The target is a MerR family transcriptional regulator from Ideonella.

Target sequence: MSRHITTFEAWLSLDEFCRVGALSPDWVRSRLSTGLLQAVAGEAAECFDAAMLQRACRMAALERDFDAVPELAALVADLETEISRLRARLQHLGWEDASETDAQ

Starting minibinder sequence: NKKKKELEEILSMIKKALKPLYMIEKVVYLILKNIKKKKKKNDDDVKKIKKKYKRFNKLLKKIRKELKHLEKIVKKQLKKIDDDD

The predicted pose of the binder on its target:
């Protein structure tokens, strides 16, 4: 049961979020306070899922590796996520692999 | 008809994403232009920042290429559906 419901389906506490993502707690709290990160209210505390973790890690990497200001880091992370979602929708319709092989 | 509507929606979302991408590309371009105006030679901090923004610009080009690739796929499939009707 629990092992097969992996971390990408499990909710993380704030402490787990920071630890698993190797994220500074001050950084995370700052981005929560500005609304660039959002949490879901749990029974006793704020909770995070795997998608929120992936997004936060990508934002932090963009800020660190590219000196992107937080707002640009969030926008780029969201664009990358949107591309992934659009690709998945096309894959669901059955076109990803055939279209890639047909590319000129 | 349901497939056509979903493809049209995907196309619209791709086109809408290109606007903020263009604005980000413009901001990065202006930052790089301003760094090039600095007169300090061999300033390691300036070189490091310039290198990071050049890499950021390459990331933005990759994002644009991926959006354009998806756009091409969608347009090809929409044309195929229209031709079959």

All structures and binding effects here are computed rather than measured, so experiments might tell a different story.

We begin with Lys52Met+Leu60Ala in the binder, and the modelled interaction gets much weaker. Lys52 originally forms a salt bridge with target Asp67, hydrogen-bonds to the backbone of target Arg64 and lies against target Asp65 and Phe66. Leu60, also on the second helix, only grazes target Val76. Methionine cannot supply those polar contacts, but the candidate has no reliable placement, so the cause is uncertain. We keep the starting design.

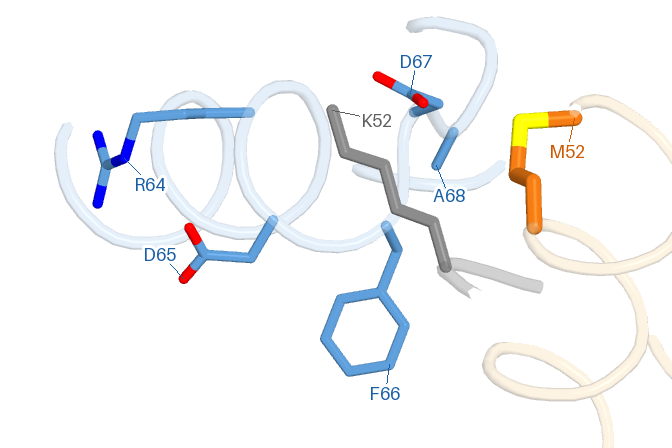
Lys52Met beside target Arg64, Phe66 and Asp67, with the old side chain gray, the new one orange and target residues blue. Only one of the repeated predictions is pictured each time, with dashes for its possible hydrogen bonds; the discussion ignores those that don't recur across predictions.

Met13Asp+Leu21Val, on the first helix, is predicted to bind more tightly. Position 13 trades a nonpolar contact with target Leu86 for a salt bridge with target Arg89, though it sits near the like charge of target Glu82. Valine keeps leucine's contact with target Leu79. The new charge pair plausibly outweighs the repulsion and some contacts lost elsewhere, but the substitutions are not tested separately. Both carry forward.

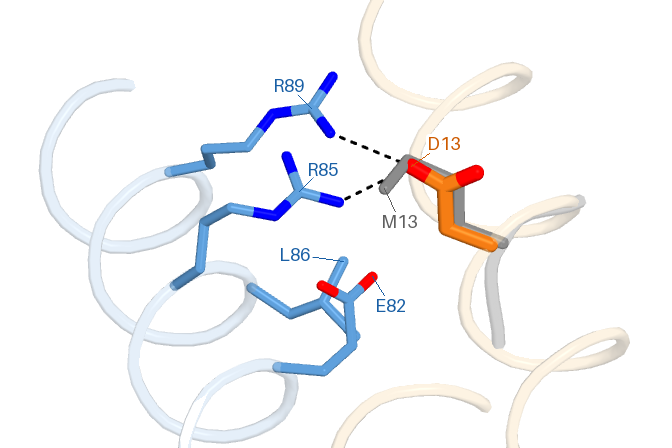
Met13Asp with target Glu82, Arg85, Leu86 and Arg89.

Adding Phe56Leu+Leu70Phe leaves predicted binding about the same. The smaller residue at 56 holds on to target Phe66 but loses target Leu72 and Val76. The larger one at 70 adds target Ile83 and Leu86 to its contacts with target Arg87 and Leu90. Gains and losses may cancel, and neither substitution is kept.

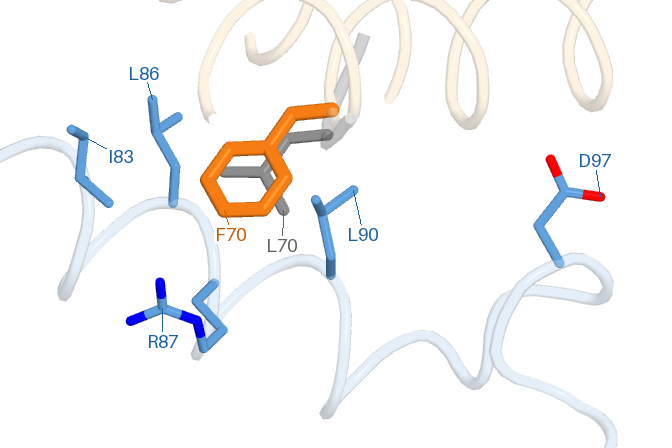
Leu70Phe among target Ile83, Leu86, Arg87 and Leu90.

With Leu59Gln+Glu66Met, the modelled interaction gets weaker. Midway along the second helix, position 59 gives up target Phe66 for a hydrogen bond to target Glu80. Position 66 stays against target Ile83 but loses its salt bridge to target Arg87. The hydrogen bond apparently does not repay these losses, and we set the candidate aside.

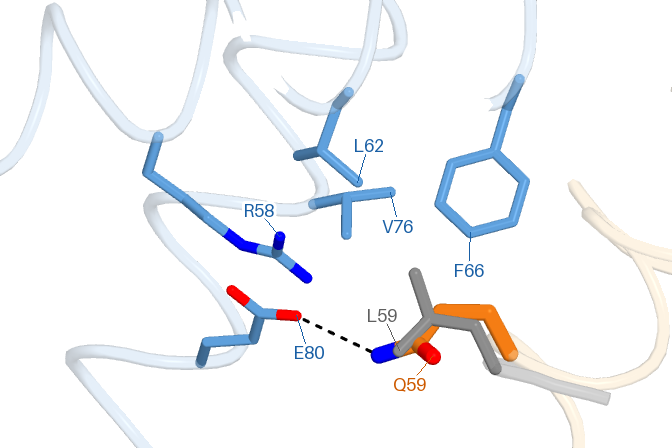
Leu59Gln near target Phe66, Val76 and Glu80.

Ile24Leu+Asn42Gly makes little difference to predicted binding. On the first helix, Ile24 touches target Leu72 and Leu75, whereas leucine, branched differently, reaches only the former. Binder position 42 lies in a loop and has no lasting contact with the target in either form. The best design so far stands.

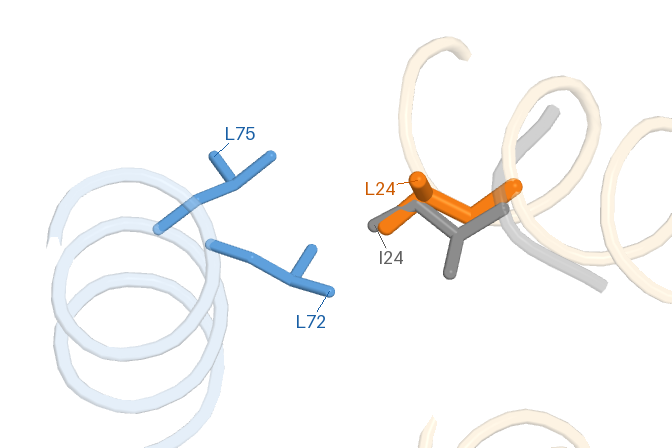
Ile24Leu beside target Leu72 and Leu75.

The candidate Lys52Gln+Val74Phe is predicted to bind far more weakly. Neutral glutamine loses the salt bridge to target Asp67, while phenylalanine at 74 keeps target Leu90 and adds target Trp95. Meanwhile, binder Glu9 and Asp13 both lose their salt bridges to target Arg89. The bulky ring may disturb how the neighbouring helix sits, though either substitution could be responsible. Both are dropped.

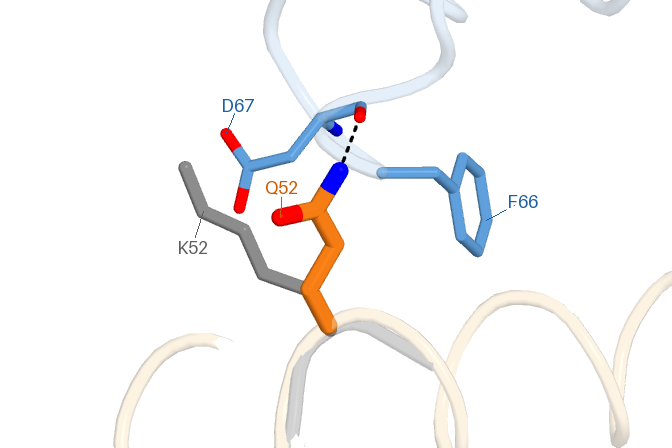
Lys52Gln near target Phe66 and Asp67, with the old binder laid onto the new pose.

Next comes Glu6Gln+Asp13Tyr+Leu59Ser, for which the modelled interaction gets much weaker. In the best design so far, Glu6 and Asp13 both pair with target Arg89, and Leu59 rests on target Phe66. This candidate removes both charges and shrinks the leucine to a small polar residue. Those are likely costs, but its position on the target is too uncertain to read new contacts, and it is discarded.

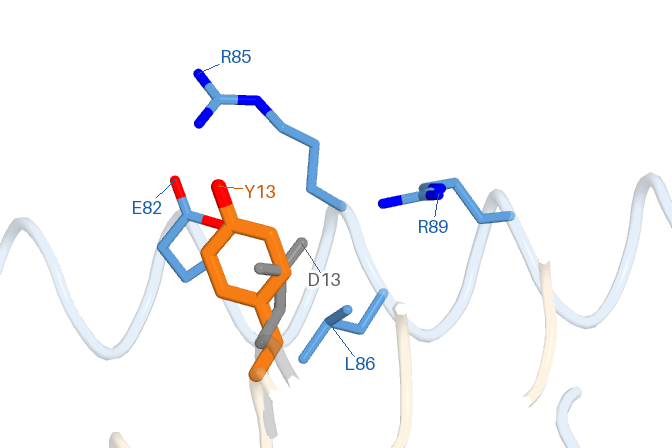
Asp13Tyr with target Glu82, Arg85, Leu86 and Arg89.

Lys52Tyr+Arg55Ser is predicted to bind more weakly. Tyrosine lies against target Asp67 and Ala68 but cannot replace lysine's salt bridge. Arg55 hydrogen-bonds to the backbone of target Asp65 and leans on target Phe66, while the short serine loses that bond and merely brushes the ring. Binder Phe56 loses the same ring, so poorer coverage of it may contribute. We keep neither substitution.

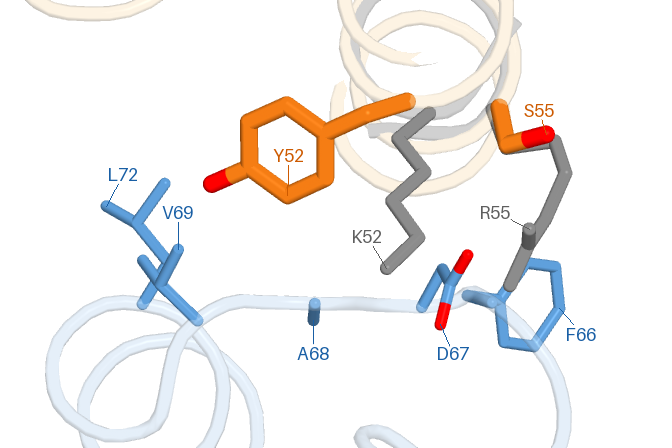
Lys52Tyr+Arg55Ser near target Phe66, Asp67 and Ala68, with the old binder laid onto the new pose.

For Ile10Val+Phe56Lys+Val74Met, the prediction is much weaker binding. All three original residues make nonpolar contacts: Ile10 with target Leu86, Arg89 and Leu90, Phe56 with target Phe66, Leu72 and Val76, and Val74 with target Leu90. Putting a charge into the oily patch around position 56 is a natural suspect, but no dependable complex emerges to check this. The candidate is dropped.

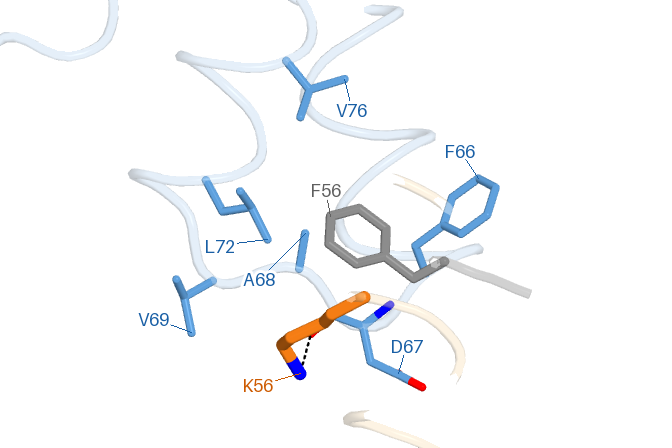
Phe56Lys among target Phe66, Ala68, Leu72 and Val76.

Pro20Asn+Leu70Phe leaves the modelled interaction essentially unchanged. Position 20 only skims the target as either residue. Phenylalanine at 70 again adds target Ile83 and Leu86, and again the candidate gains nothing overall. The ring seems to fit, but extra contacts need not mean tighter predicted binding, and the best design so far stays.

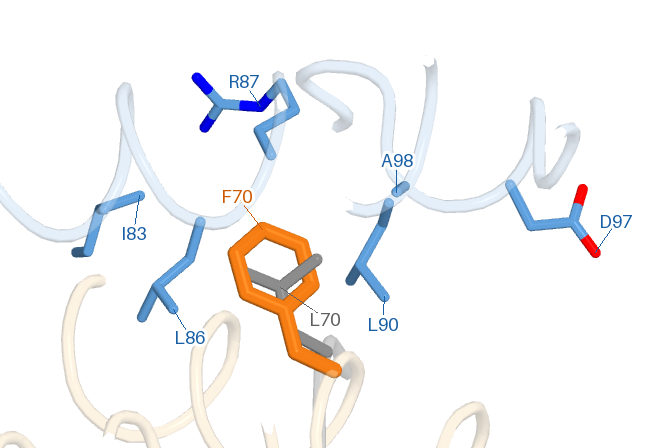
Leu70Phe with target Ile83, Leu86, Arg87 and Leu90.

With Glu6Asp+Ile14Arg, the binder is predicted to bind far more weakly. Glu6 pairs with target Arg89 and touches target Leu93, while Ile14 sits at the edge of target Leu86. Aspartate keeps the charge with less reach, and arginine brings a long, charged side chain toward a nonpolar surface. Either could hurt, and without a trustworthy placement we cannot say which. Neither is retained.

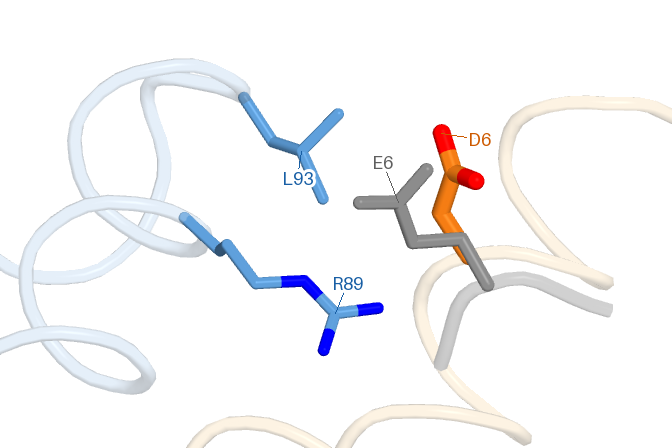
Glu6Asp beside target Arg89 and Leu93.

Predicted binding holds about level with Lys52Val+Ile73Val. Valine at 52 exchanges the salt bridge to target Asp67 for contact with target Phe66, and valine at 73 keeps isoleucine's contact with target Trp95. The candidate is not adopted, but it suggests that this salt bridge is replaceable. We therefore cannot simply blame its loss for the earlier setbacks involving position 52.

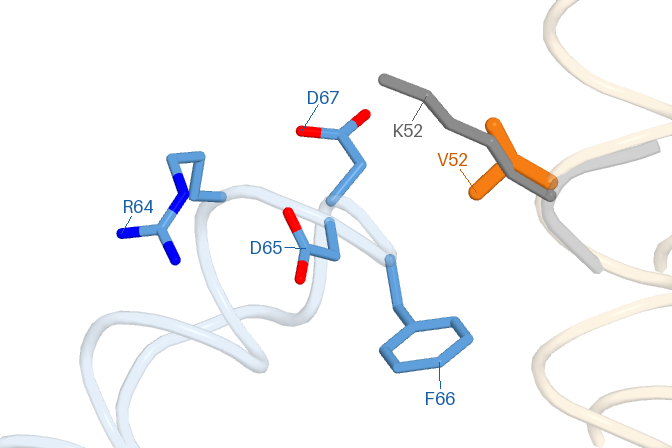
Lys52Val near target Arg64, Asp65, Phe66 and Asp67.

Ile10Met+His69Ile produces no clear change in the modelled interaction. Flexible, nonpolar methionine meets the same target residues as isoleucine, namely Leu86, Arg89 and Leu90, which may be why it is tolerated. At binder position 69, neither histidine nor isoleucine engages the target consistently. We stay with the best design so far.

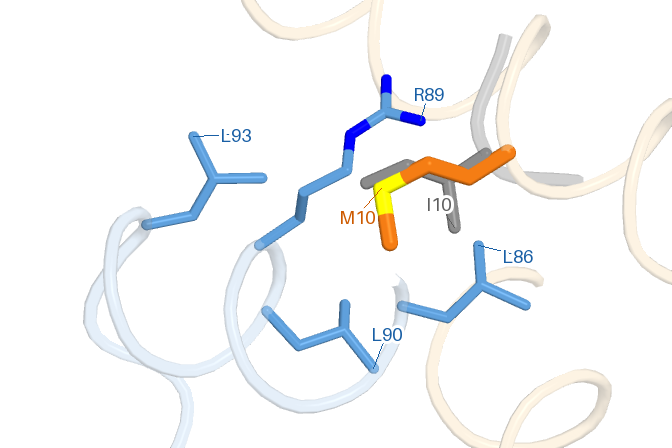
Ile10Met among target Leu86, Arg89, Leu90 and Leu93.

Under Lys3Thr+Leu70Val, the modelled interaction gets weaker. Position 3, near the binder's amino terminus, hardly reaches the target before or after. At 70, the shorter valine retains target Leu90 but loses target Arg87. Since phenylalanine appears tolerated there, a reasonable inference is that this site needs a fairly large hydrophobic side chain. The pair is not kept.

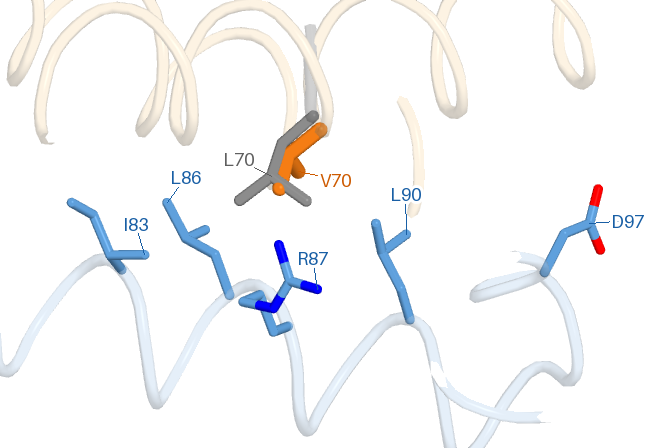
Leu70Val with target Ile83, Leu86, Arg87 and Leu90.

Leu59Asp+Leu70Lys is predicted to bind much more weakly. Aspartate loses target Phe66 and finds no stable partner, while lysine keeps target Leu90 but loses target Arg87, whose charge it shares. The binder shifts, breaking the salt bridges from its Glu6 to target Arg89 and from its Lys52 to target Asp67. Charges seem poorly suited to this hydrophobic face, and both leucines stay.

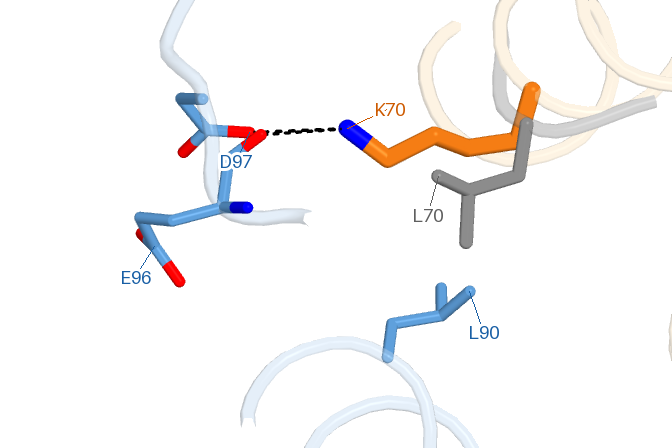
Leu70Lys near target Leu90, Glu96 and Asp97, with the old binder laid onto the new pose.

Now take Tyr53Asn+His69Tyr: the modelled interaction gets stronger. Neither original residue has a persistent target contact in the best design so far, and Asn53 has none either. Tyr69, however, lies against target Trp95 and hydrogen-bonds to target Asp97, as suits an aromatic ring bearing a hydroxyl. Binder Leu70 also gains target Trp95, and binder Lys52 regains target Phe66. The new tyrosine is the likelier contributor, though it is not tested alone, and both substitutions carry forward.

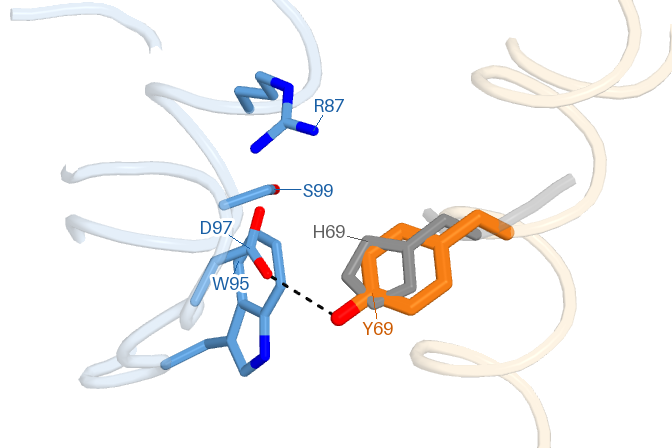
His69Tyr with target Arg87, Trp95, Asp97 and Ser99.

Built on that design, Glu9Ser+Pro20Val+Glu66Gln is predicted to bind more tightly. Ser9 replaces a salt bridge to target Arg89 with a hydrogen bond, and Gln66 keeps target Ile83 while giving up a salt bridge to target Arg87. Position 20 moves from target Leu75 to target Leu79. Elsewhere, binder Val27 gains target Leu72 and binder Ile63 gains target Leu79. Removing a proline may let the first helix settle more snugly, but the effects cannot be separated. All three are kept.

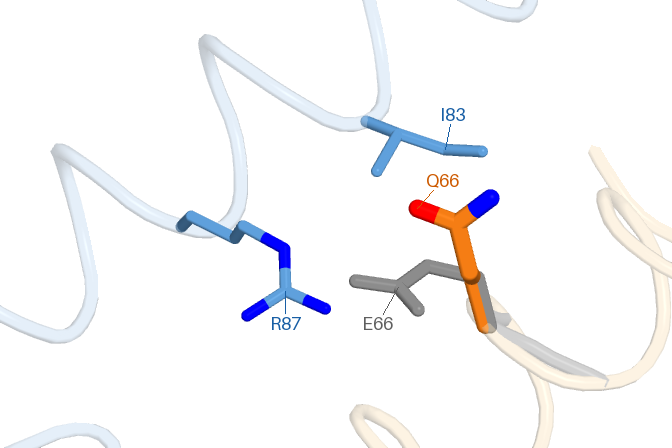
Glu66Gln beside target Ile83 and Arg87.

With Glu6Val+Ala17Val+Ile73Gln, the modelled interaction gets weaker. Valine at 6 still touches target Leu93 but cannot pair with target Arg89. Position 17 remains at the fringe of the interface, and glutamine at 73 keeps its contact with target Trp95 while adding a hydrogen bond to it. The lost salt bridge is one plausible cost, although several nonpolar contacts also rearrange. We do not keep this candidate.

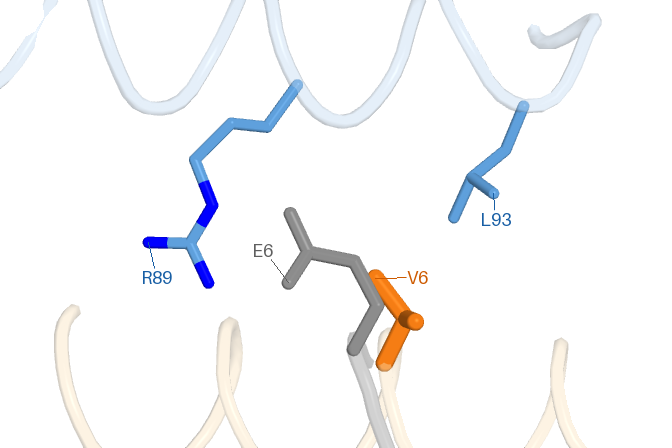
Glu6Val beside target Arg89 and Leu93.

The best design overall is therefore Glu9Ser+Met13Asp+Pro20Val+Leu21Val+Tyr53Asn+Glu66Gln+His69Tyr. It is predicted to bind far more tightly than the starting design, and its interface is modelled with confidence.

Final sequence: NKKKKELESILSDIKKALKVVYMIEKVVYLILKNIKKKKKKNDDDVKKIKKKNKRFNKLLKKIRKQLKYLEKIVKKQLKKIDDDD

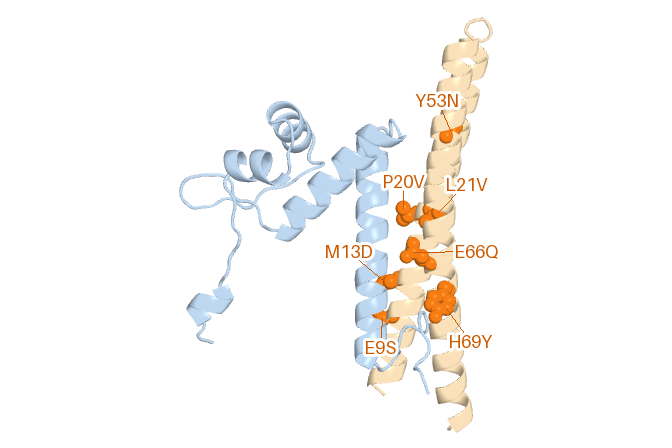
The whole final complex, with the target pale blue, the binder pale orange and side chains that differ from the start as orange spheres.

So what does this target want? The predictions favor two helices presenting a long hydrophobic face. On the binder's first helix, aliphatic residues at 7, 10 and 14 cover target Leu93, Leu90 and Leu86, and those at 20, 21, 24 and 27 cover target Leu79, Leu75 and Leu72. On the second, Phe56 and Leu59 meet target Phe66, Ile63 and Leu67 meet target Ile83, and Val74 meets target Leu90. Around target Trp95, the favored arrangement is tyrosine at 69, a large hydrophobic residue at 70 and an aliphatic one at 73.

At the edges of this face, the predictions favor polar partners: binder Glu6, Asp13 and Ser9 around target Arg89, and binder Arg55 at the backbone of target Asp65. Binder Lys52 pairs with target Asp67, though valine appears tolerated there, and positions 9 and 66 can do without a charge.

The predictions disfavor candidates that put a charge at binder position 56 or 70, make 59 polar, shorten 55 or 70, enlarge 74, or replace Glu6, even with aspartate. Each of those changes comes paired with others, so they are cautions rather than isolated effects. Together they point toward keeping the central face nonpolar, covering target Phe66 and Trp95, and holding acidic side chains within reach of target Arg89.